The target is a bacterial tetratricopeptide repeat protein.

Target sequence: MPSSDLTARMYFDQGQTAFTRGDYSGAEEYFKKAVEKDPQYHEAHRFLAESFEKQGFAHRARNAWERLHRITRDTAEQAEIKKRIDAL

Parent antibody, heavy and light variable domains, each numbered sequentially along its own chain: VH: QVQLQQSGDDLVKPGASVKLSCKASGYTFTNYAMDWIKQRPGQGLEWIGRIYPGNSNTYYNEIFKGKATLTVDISSSTAYIQLSSLSSEDSAVYFCARATVVEDVLLYWGQGTSVTVSS VL: DIQMTQSPASLSASVGETVTITCRTSGDIGDVLAWYQQKQGKSPQLLVYNADNLADGVPSRFSGSGSVTQYTLKISSLQPEDFGNYYCQHPTATSTTFGGGTKVEIK

Modelled complex:
């Protein structure tokens, strides 16, 4: 679900561009800016967690998935996130 | 400007309860976690717990379960800690601090509230 | 479940000296470690996060390093305003743990 904040969406789009080209460190920086601008930005939190996983930062990834789990209300999604947390 | 303004110092009797406040301003209160930290005179920092005002999810250091209760009032952007069954070991400075979104580090701190339990 | 052991408990050093404070952890924390300074009578202030990232506005004479289970805070060219207590922290999304602290005295 996209943010209603235009600046957060700009950062998210830049993060996705970096992520798609395999620049996971750059993607992380943009997704961090997106969630700092909109702390409720669900998909930015998800891609931040993915960016940490791609870089091998397991502890940071676990923390990012925990933050996503906390703001997620959908039960099926909560269960998926918990599986990701438990695997780290 | 992010500010955390804590309630004034308290002198309390053993066995009583006290409720301390931390009023937040300069940011959207429901978007960030609030932590509480205890510091006894001449001692180190001891984490009490964390509350997320957006959904009231609360996490406690095990040693403070039953001692501390964290709550929020969203309408006033205020976080609270209630300390029960006070004893001399509860005499300390209590800080509130706001965690960052990504790193969970404590960037903004209140000025601290001193609680003195008279023996 | 991570335990943090900070050393030394106190140190005394002259202005201009370099000092090092160590934080040992009971398990691998993946560089998820922060350092704080607390001057007497004041609230703590963030110095370093993620082991080696300097927080905004922190003088460059402070630096963090380390990995896995051993982390250090280095203060180069110690200044009179650096007197105080220093704490390491391992933060997570659901909890946090502080080290026992190091008192730095300027002599």
């Amino acid at each position: 679900m996209p943010s209603s904040d235009l600046t957060a969406r700009m950062y998210f789009d830049q993060g996705q561009t970096a992520f798609t080209r395999g620049d996971y460190s750059g993607a992380e920086e943009y997704f961090k800016k997106a969630v700092e601008k909109d702390p409720q930005y669900h998909e930015a939190h998800r891609f931040l967690a993915e960016s940490f996983e791609k870089q091998g930062f397991a502890h940071r990834a676990r923390n990012a998935w925990e933050r996503l789990h906390r703001i997620t209300r959908d039960t099926a999604e909560q269960a998926e996130i918990k599986k990701r947390i438990d695997a780290l | 400007q992010v500010q955390l303004q804590q309630s004034g110092d308290d002198l309390v009797k053993p066995g009583a309860s006290v409720k301390l406040s931390c009023k937040a301003s300069g940011y959207t209160f429901t978007n960030y976690a609030m932590d509480w930290i205890k510091q006894r005179p001449g001692q180190g920092l001891e984490w009490i717990g964390r509350i997320y005002p957006g959904n009231s999810n609360t996490y406690y250091n095990e040693i403070f379960k039953g001692k501390a209760t964290l709550t929020v009032d969203i309408s006033s952007s205020t976080a609270y800690i209630q300390l029960s069954s006070l004893s001399s070991e509860d005499s300390a400075v209590y800080f509130c601090a706001r965690a960052t979104v990504v790193e969970d580090v404590l960037l903004y701190w209140g000025q601290g509230t001193s609680v003195t339990v008279s023996s | 479940d991570i335990q943090m052991t900070q050393s030394p408990a106190s140190l005394s050093a002259s202005v201009g000296e370099t000092v090092t404070i160590t934080c040992r952890t009971s398990g691998d924390i993946g560089d998820v470690l922060a350092w704080y300074q607390q001057k007497q009578g004041k609230s703590p202030q963030l110095l370093v996060y993620n082991a080696d990232n300097l927080a905004d506005g922190v003088p460059s004479r402070f630096s963090g390093s380390g990995s896995v289970t051993q982390y250090t805070l280095k203060i180069s060219s110690l200044q009179p305003e650096d007197f105080g207590n220093y704490y390491c922290q391992h933060p997570t999304a659901t909890s946090t743990t502080f080290g026992g602290g190091t008192k730095v005295e300027i002599k």

All structures and binding outcomes described here are computed predictions, not laboratory measurements.

The first mutant carries two replacements in the heavy chain, Tyr52 to His in CDR-H2 and Asp104 to Trp in CDR-H3. Its predicted affinity is essentially unchanged, and the parent sequence stays as it is. Tyr52 hydrogen-bonds to the target's Arg70 and lies against it; His52 keeps only the stacking contact. Asp104 forms a salt bridge with target Arg67, whereas Trp104 rests against Asn63 and Arg67. A broad aromatic surface may partly stand in for the lost charge pair, but the paired replacements cannot be judged separately.

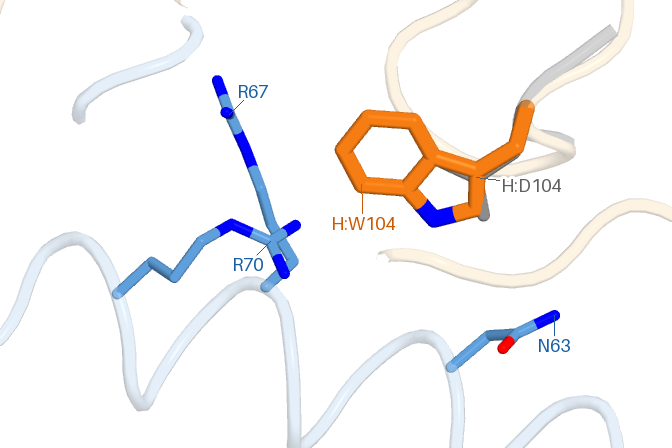
Heavy Asp104 to Trp, with the old side chain in gray, the new one in orange and target residues Asn63, Arg67 and Arg70 in blue. Throughout, dashed lines are the polar contacts of just the one model drawn; the description keeps to bonds found in a majority of the models.

The next mutant has a single replacement in CDR-L1, light Gly30 to Ala. The model predicts that it binds far more weakly, so Gly30 is retained. In the parent sequence, Gly30 only grazes His59 and Arg60 on a target helix. Ala30 gains a hydrogen bond from its own backbone to Arg60, yet the neighbouring light Asn50 loses its contact with that same arginine. These modest shifts do not account for so large a drop.

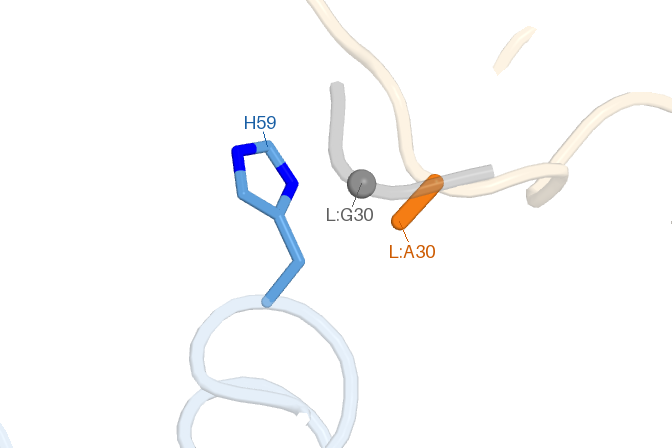
Light Gly30 to Ala, shown beside target His59.

At the same position, light Gly30 to Val is the following replacement. This mutant, too, is much less likely to bind, by the model, and is not carried forward. Val30 rests on target His59 and makes a backbone hydrogen bond to Arg60. Elsewhere, light Asp28 loses its backbone hydrogen bond to His59, and light Asn50 again leaves Arg60. The bulkier side chain may disturb the surrounding light-chain contacts, although new polar contacts to target Gln40 appear on the heavy chain.

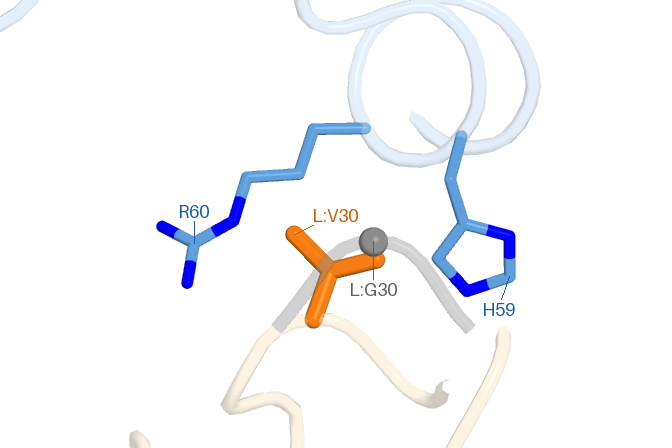
Light Gly30 to Val, with target residues His59 and Arg60.

In CDR-H3, heavy Val101 to Asp is tried alone. The replacement is predicted to impair binding severely, and the parent sequence is kept. Val101 sits against target Val35 and Pro39, with its backbone hydrogen-bonded to Arg67. For the Asp101 mutant, the model cannot settle on a reliable bound arrangement, so there are no contacts to compare. A plausible reason is that a charged side chain is poorly suited to the nonpolar surface that valine occupies.

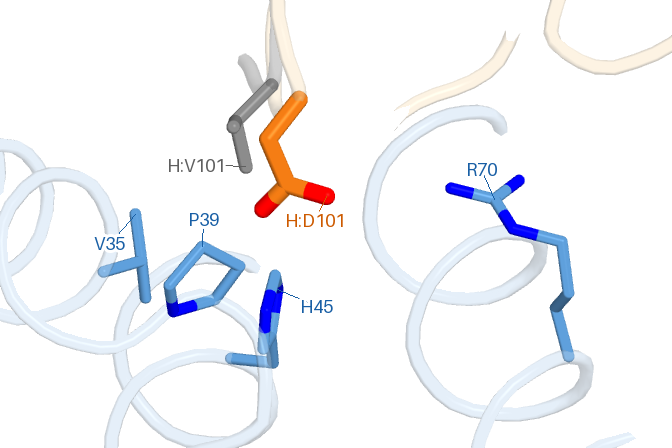
Heavy Val101 to Asp, with target residues Val35, Pro39, His45 and Arg70.

Another mutant combines heavy Asp104 to Glu in CDR-H3 with light Gly30 to Thr in CDR-L1. Predicted affinity is far lower, and neither replacement is adopted. Glu104 preserves the salt bridge to target Arg67, as expected from its unchanged charge. Thr30 lies against His59, while light Asp28 loses its hydrogen bond to His59 and light Asn50 its contact with Arg60. The light-chain losses may contribute, but the pairing leaves the responsible replacement unidentified.

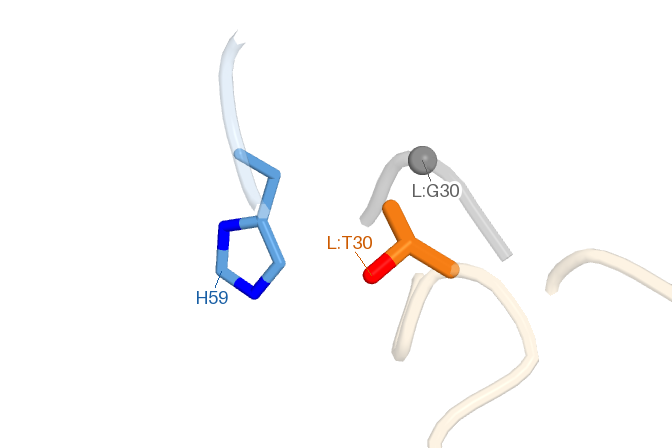
Light Gly30 to Thr, shown with target His59.

Heavy Glu103 to Trp, also in CDR-H3, is the next single replacement. It is predicted to impair binding, and Glu103 remains in the parent sequence. Glu103 forms a salt bridge with target Lys32 but also lies close to the like-charged Glu36. Trp103 instead covers Lys32, Phe52 and Arg60. Those added contacts do not bring a predicted gain, perhaps because tryptophan removes the negative charge that faces a basic part of the target.

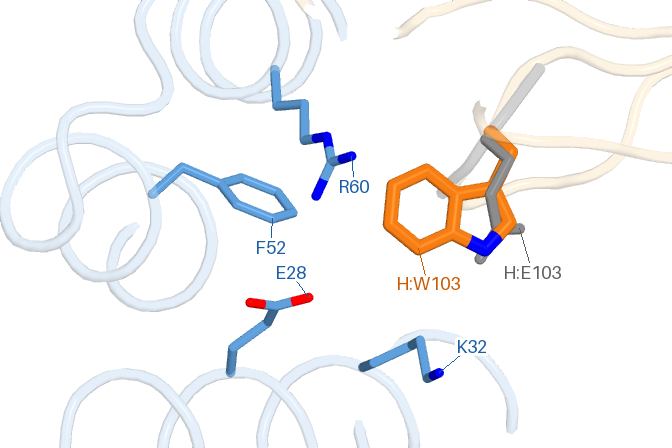
Heavy Glu103 to Trp, with target residues Glu28, Lys32, Phe52 and Arg60.

One residue earlier, heavy Val102 to Trp gives a further mutant. By the model, it is far less likely to bind, and the valine stays. Val102 touches target Lys32 and Leu48, and its backbone hydrogen-bonds to Arg67. With Trp102, no dependable arrangement of the complex emerges, which leaves nothing firm to compare. The much larger side chain may simply be too bulky for the space that valine fills.

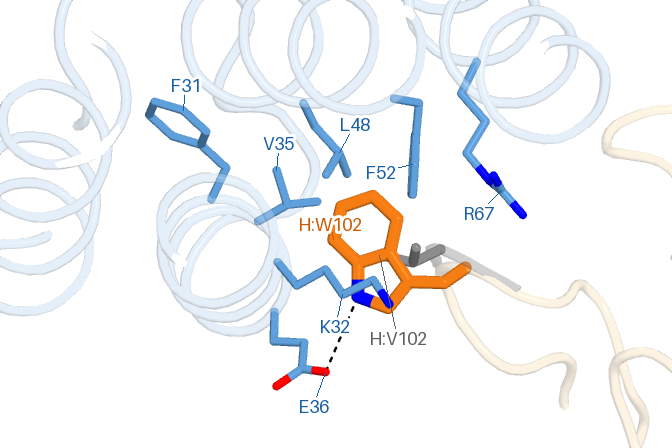
Heavy Val102 to Trp, with target residues Phe31, Lys32, Val35, Glu36, Leu48, Phe52 and Arg67.

In CDR-L3, light Thr94 to Asp is examined by itself. This mutant is predicted to bind more weakly, and the parent sequence does not change. Thr94 lies at the edge of the interface, lightly touching target Glu66. Asp94 brings a second negative charge close to that glutamate, with no new favorable contact to offset it. Repulsion between like charges is the likely reason for the predicted loss.

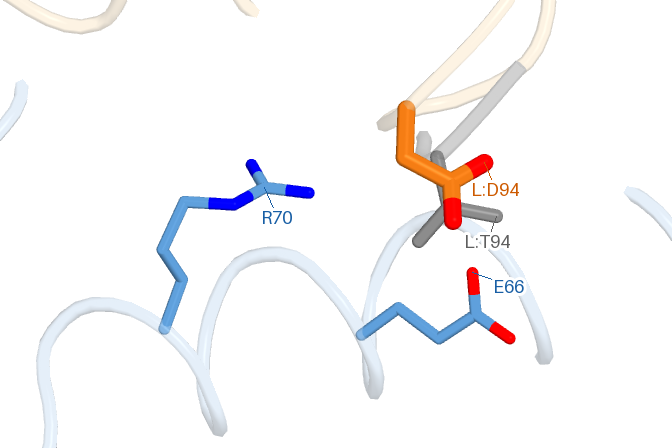
Light Thr94 to Asp, with target residues Glu66 and Arg70.

Returning to CDR-H3, the next mutant has heavy Val102 to Leu. The model predicts weaker binding, and Val102 is kept. Leu102 retains contact with target Lys32 and the backbone hydrogen bond to Arg67, but it exchanges Leu48 for Val35 and Glu36. The adjacent heavy Glu103 also shifts, giving up its salt bridge with Lys32 and its closeness to Glu36. The larger side chain may fit less well, though the contacts alone do not settle the matter.

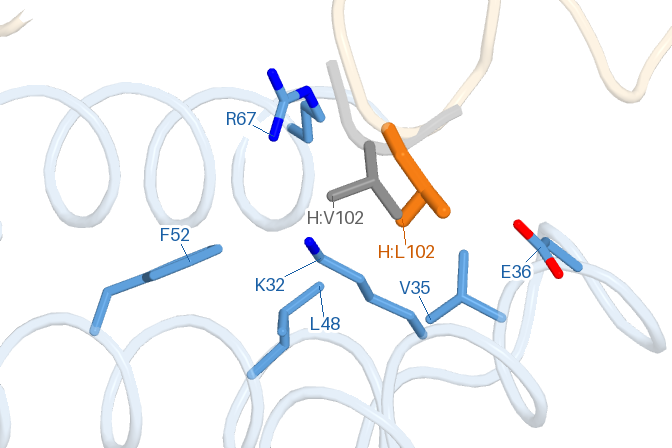
Heavy Val102 to Leu, with target residues Lys32, Val35, Glu36, Leu48, Phe52 and Arg67.

Heavy Val102 to Gln is then paired with light Asn50 to Ala in CDR-L2. Together they are predicted to impair binding strongly, and both are left out of the parent sequence. Gln102 gains a hydrogen bond to target Glu36 but loses the valine's backbone hydrogen bond to Arg67. Ala50 retains only a faint contact with Arg60, against which Asn50 had rested. Placing a polar side chain where valine sits may be costly, but the two replacements are not separated.

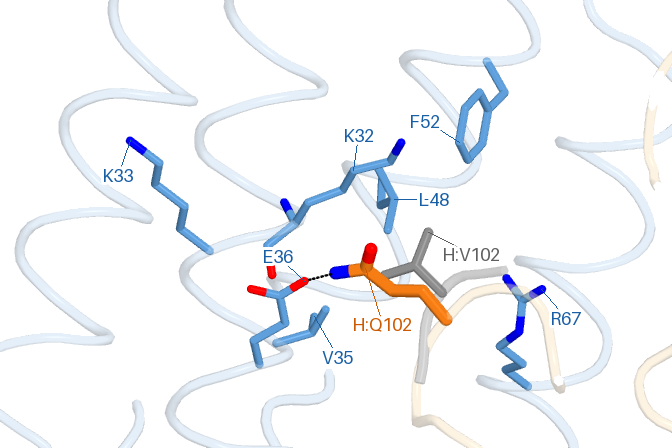
Heavy Val102 to Gln, with target residues Lys32, Lys33, Val35, Glu36, Leu48, Phe52 and Arg67.

The following mutant tests heavy Tyr52 to Thr on its own. Predicted affinity is about the same as before, and the parent tyrosine is retained. Thr52 is much smaller than tyrosine and loses both the hydrogen bond and the close stacking against target Arg70. Heavy Arg50 meanwhile comes near Arg70, placing like charges together. That the prediction hardly moves suggests that the tyrosine's contacts contribute little in this setting.

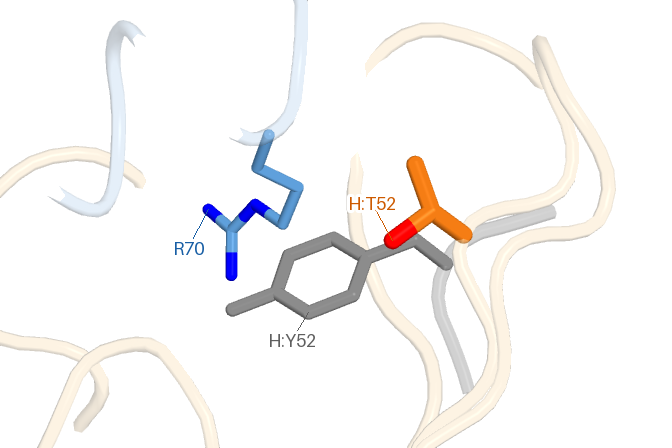
Heavy Tyr52 to Thr, shown with target Arg70.

A replacement on each chain comes next: heavy Asn31 to Val in CDR-H1 and light Asp28 to Ser in CDR-L1. The mutant is much less likely to bind, by the model, and neither change is carried forward. Val31 still touches target Pro39 but cannot reproduce the side-chain hydrogen bond from Asn31 to Gln40. Ser28 keeps the backbone hydrogen bond to His59. The lost polar contact at position 31 may matter, although the joint test cannot assign the effect.

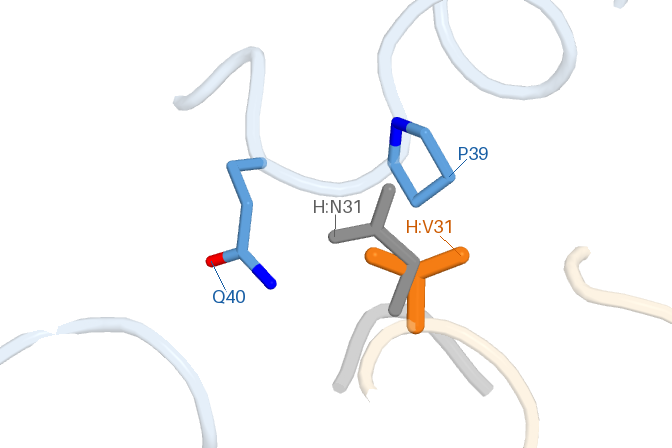
Heavy Asn31 to Val, with target residues Pro39 and Gln40.

Light Gly30 is now replaced by Asp. This mutant is predicted to bind about as well as the parent sequence, which remains in place. Asp30 rests against target Phe57, His59 and Arg60, and its side chain hydrogen-bonds to the backbone of Ala58, His59 and Arg60. Light Asn50 leaves Arg60, as it does with alanine, valine and threonine at position 30. The new polar contacts, beside a basic arginine, may compensate for what is disturbed.

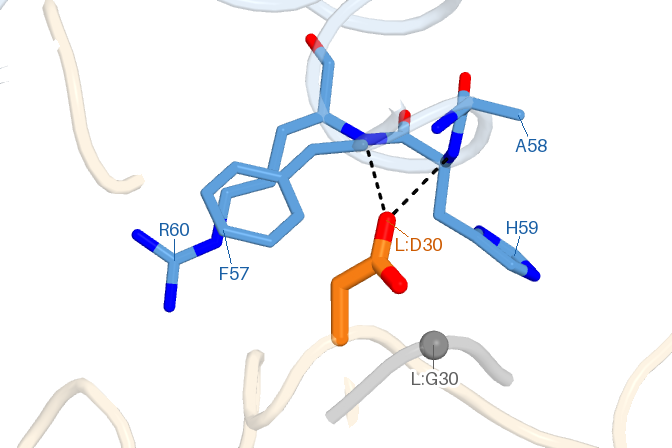
Light Gly30 to Asp, with target residues Phe57, Ala58, His59 and Arg60.

Heavy Glu103 to Asp, in CDR-H3, preserves the charge but shortens the side chain. The replacement is predicted to improve binding, and Asp103 enters the parent sequence. Asp103 makes only light contact with target Lys32 and Arg67, without the former salt bridge to Lys32. It is also no longer crowded against Glu36, while heavy Val101 and Val102 now touch that residue. Retaining negative charge near basic residues while easing repulsion from Glu36 is a reasonable, though unproven, explanation.

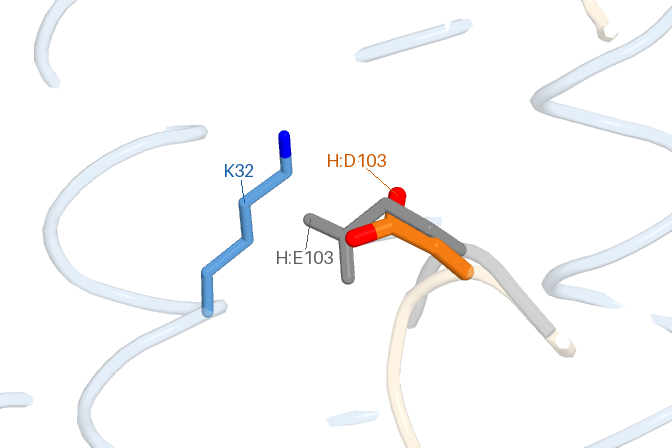
Heavy Glu103 to Asp, shown with target Lys32.

With Asp103 in place, the next mutant has heavy Ala33 to Asp in CDR-H1. Predicted affinity is higher, and Asp33 joins the parent sequence. Ala33 only brushes target Arg70 and has no polar side chain to offer it. Asp33 forms a salt bridge with that arginine. The pairing of opposite charges probably accounts for the predicted gain, as no other change in contacts accompanies it.

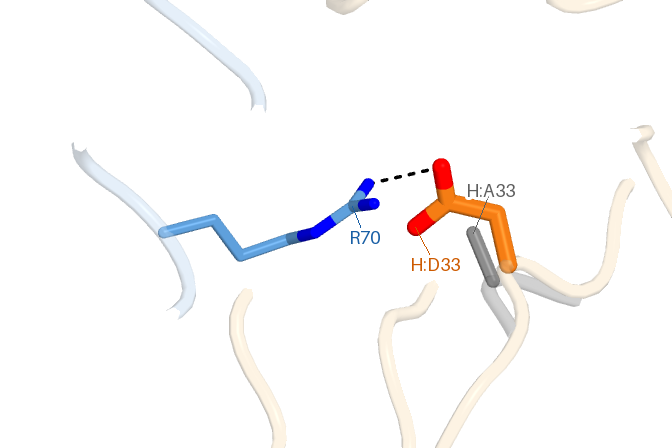
Heavy Ala33 to Asp, shown with target Arg70.

Two CDR-H2 replacements are then made together, heavy Asn55 to Arg and heavy Asn57 to Ile. The mutant is predicted to bind more tightly, and both become part of the parent sequence. Asn55 has slight contact with target Arg70, and Asn57 has no steady contact. Arg55 hydrogen-bonds to the backbone of Arg70 and Thr72 and lies along Arg73, despite their like charges. Ile57 covers part of Arg70. The wider contact surface may help, but the individual contributions remain unknown.

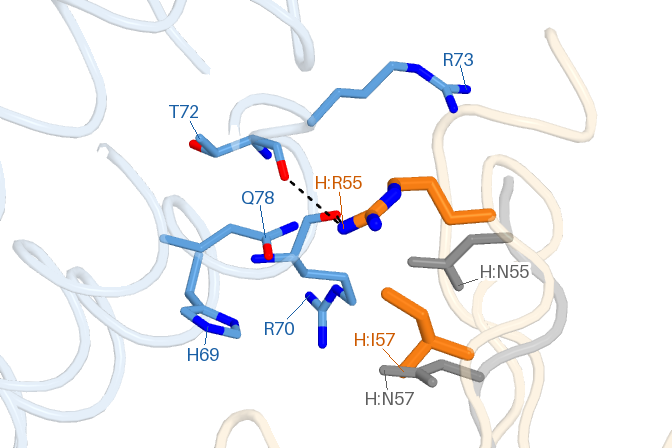
Heavy Asn55 to Arg and Asn57 to Ile, with target residues His69, Arg70, Thr72, Arg73 and Gln78.

The next mutant pairs heavy Asp33 to Gln in CDR-H1 with light Val32 to Asp in CDR-L1. It is predicted to bind more weakly, so Asp33 and Val32 are retained. Gln33 hydrogen-bonds to target Arg70 and rests against it, but cannot form the salt bridge made by Asp33. Asp32 hydrogen-bonds to His59, and light Asp31 gains a salt bridge with Arg60. Losing the charge pair at position 33 may outweigh these additions, though the combined test does not prove it.

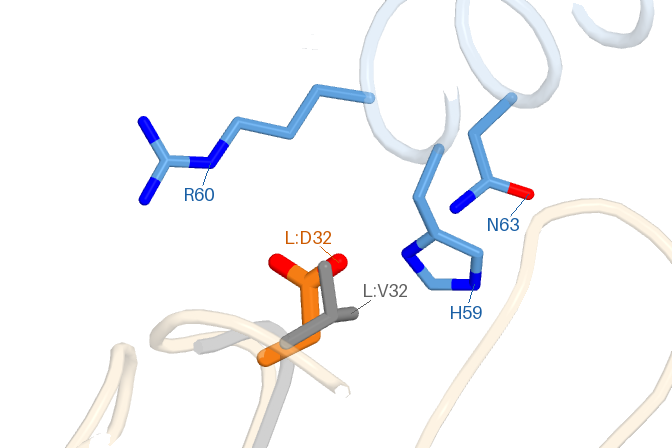
Light Val32 to Asp, with target residues His59, Arg60 and Asn63.

Heavy Ile57 to Val is combined with light Ala93 to Ser in CDR-L3. The model sees no meaningful change in binding, and the parent sequence stands. Val57 still covers target Arg70. Ser93 preserves the backbone hydrogen bonds to Asn63 and Arg70 and adds one from its side chain to Arg70. Both replacements are small and largely conserve the existing contacts, which is consistent with the flat prediction.

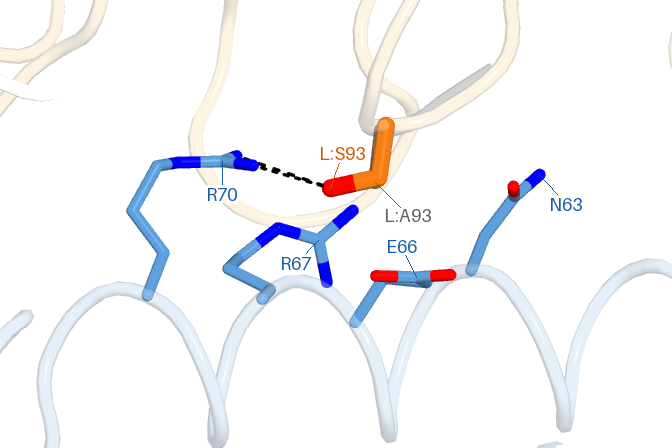
Light Ala93 to Ser, with target residues Asn63, Glu66, Arg67 and Arg70.

The best predicted design is therefore the parent sequence carrying heavy Asp33, Arg55, Ile57 and Asp103, with the light chain unaltered. It is predicted to bind far more tightly than the starting antibody.

Best predicted design, heavy and light variable domains: VH: QVQLQQSGDDLVKPGASVKLSCKASGYTFTNYDMDWIKQRPGQGLEWIGRIYPGRSITYYNEIFKGKATLTVDISSSTAYIQLSSLSSEDSAVYFCARATVVDDVLLYWGQGTSVTVSS VL: DIQMTQSPASLSASVGETVTITCRTSGDIGDVLAWYQQKQGKSPQLLVYNADNLADGVPSRFSGSGSVTQYTLKISSLQPEDFGNYYCQHPTATSTTFGGGTKVEIK

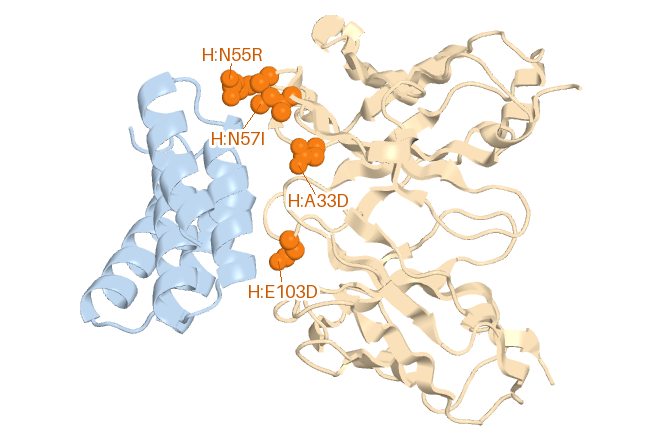
The whole complex, with the target in pale blue, the binder in pale orange and the side chains that differ from the starting antibody as orange spheres.

Taken together, the predictions favor a binder that answers the target's basic surface with well-placed acids while keeping compact nonpolar residues in the centre of CDR-H3. Heavy position 33 favors aspartate, which pairs with target Arg70. Heavy position 103 favors a short acid near Lys32 and Arg67; glutamate is predicted to be weaker there, and tryptophan weaker still than glutamate. Heavy Asp104 pairs with Arg67, but its importance is unresolved because its replacements were tested only in combinations.

Heavy position 102 favors valine: leucine lowers predicted affinity, tryptophan lowers it greatly, and glutamine does so in company with another replacement. Position 101 also favors valine over aspartate, beside target Val35, Glu36 and Pro39. In CDR-H2, Arg55 and Ile57 are favored as a pair, reaching Arg70, Thr72 and Arg73, while position 52 tolerates a change from tyrosine to threonine.

On the light chain, position 30 favors glycine or aspartate; alanine and valine are strongly disfavored, and threonine is doubtful because it was tested alongside another change. Position 94 should avoid an added negative charge near Glu66. Heavy Asn31 and light Asn50 make contacts worth preserving as a precaution, since their replacements appear only in weakened pairs. Across this surface, the broad caution is against bulk or charge in the valine positions of CDR-H3, and against acids placed beside the target's own glutamates.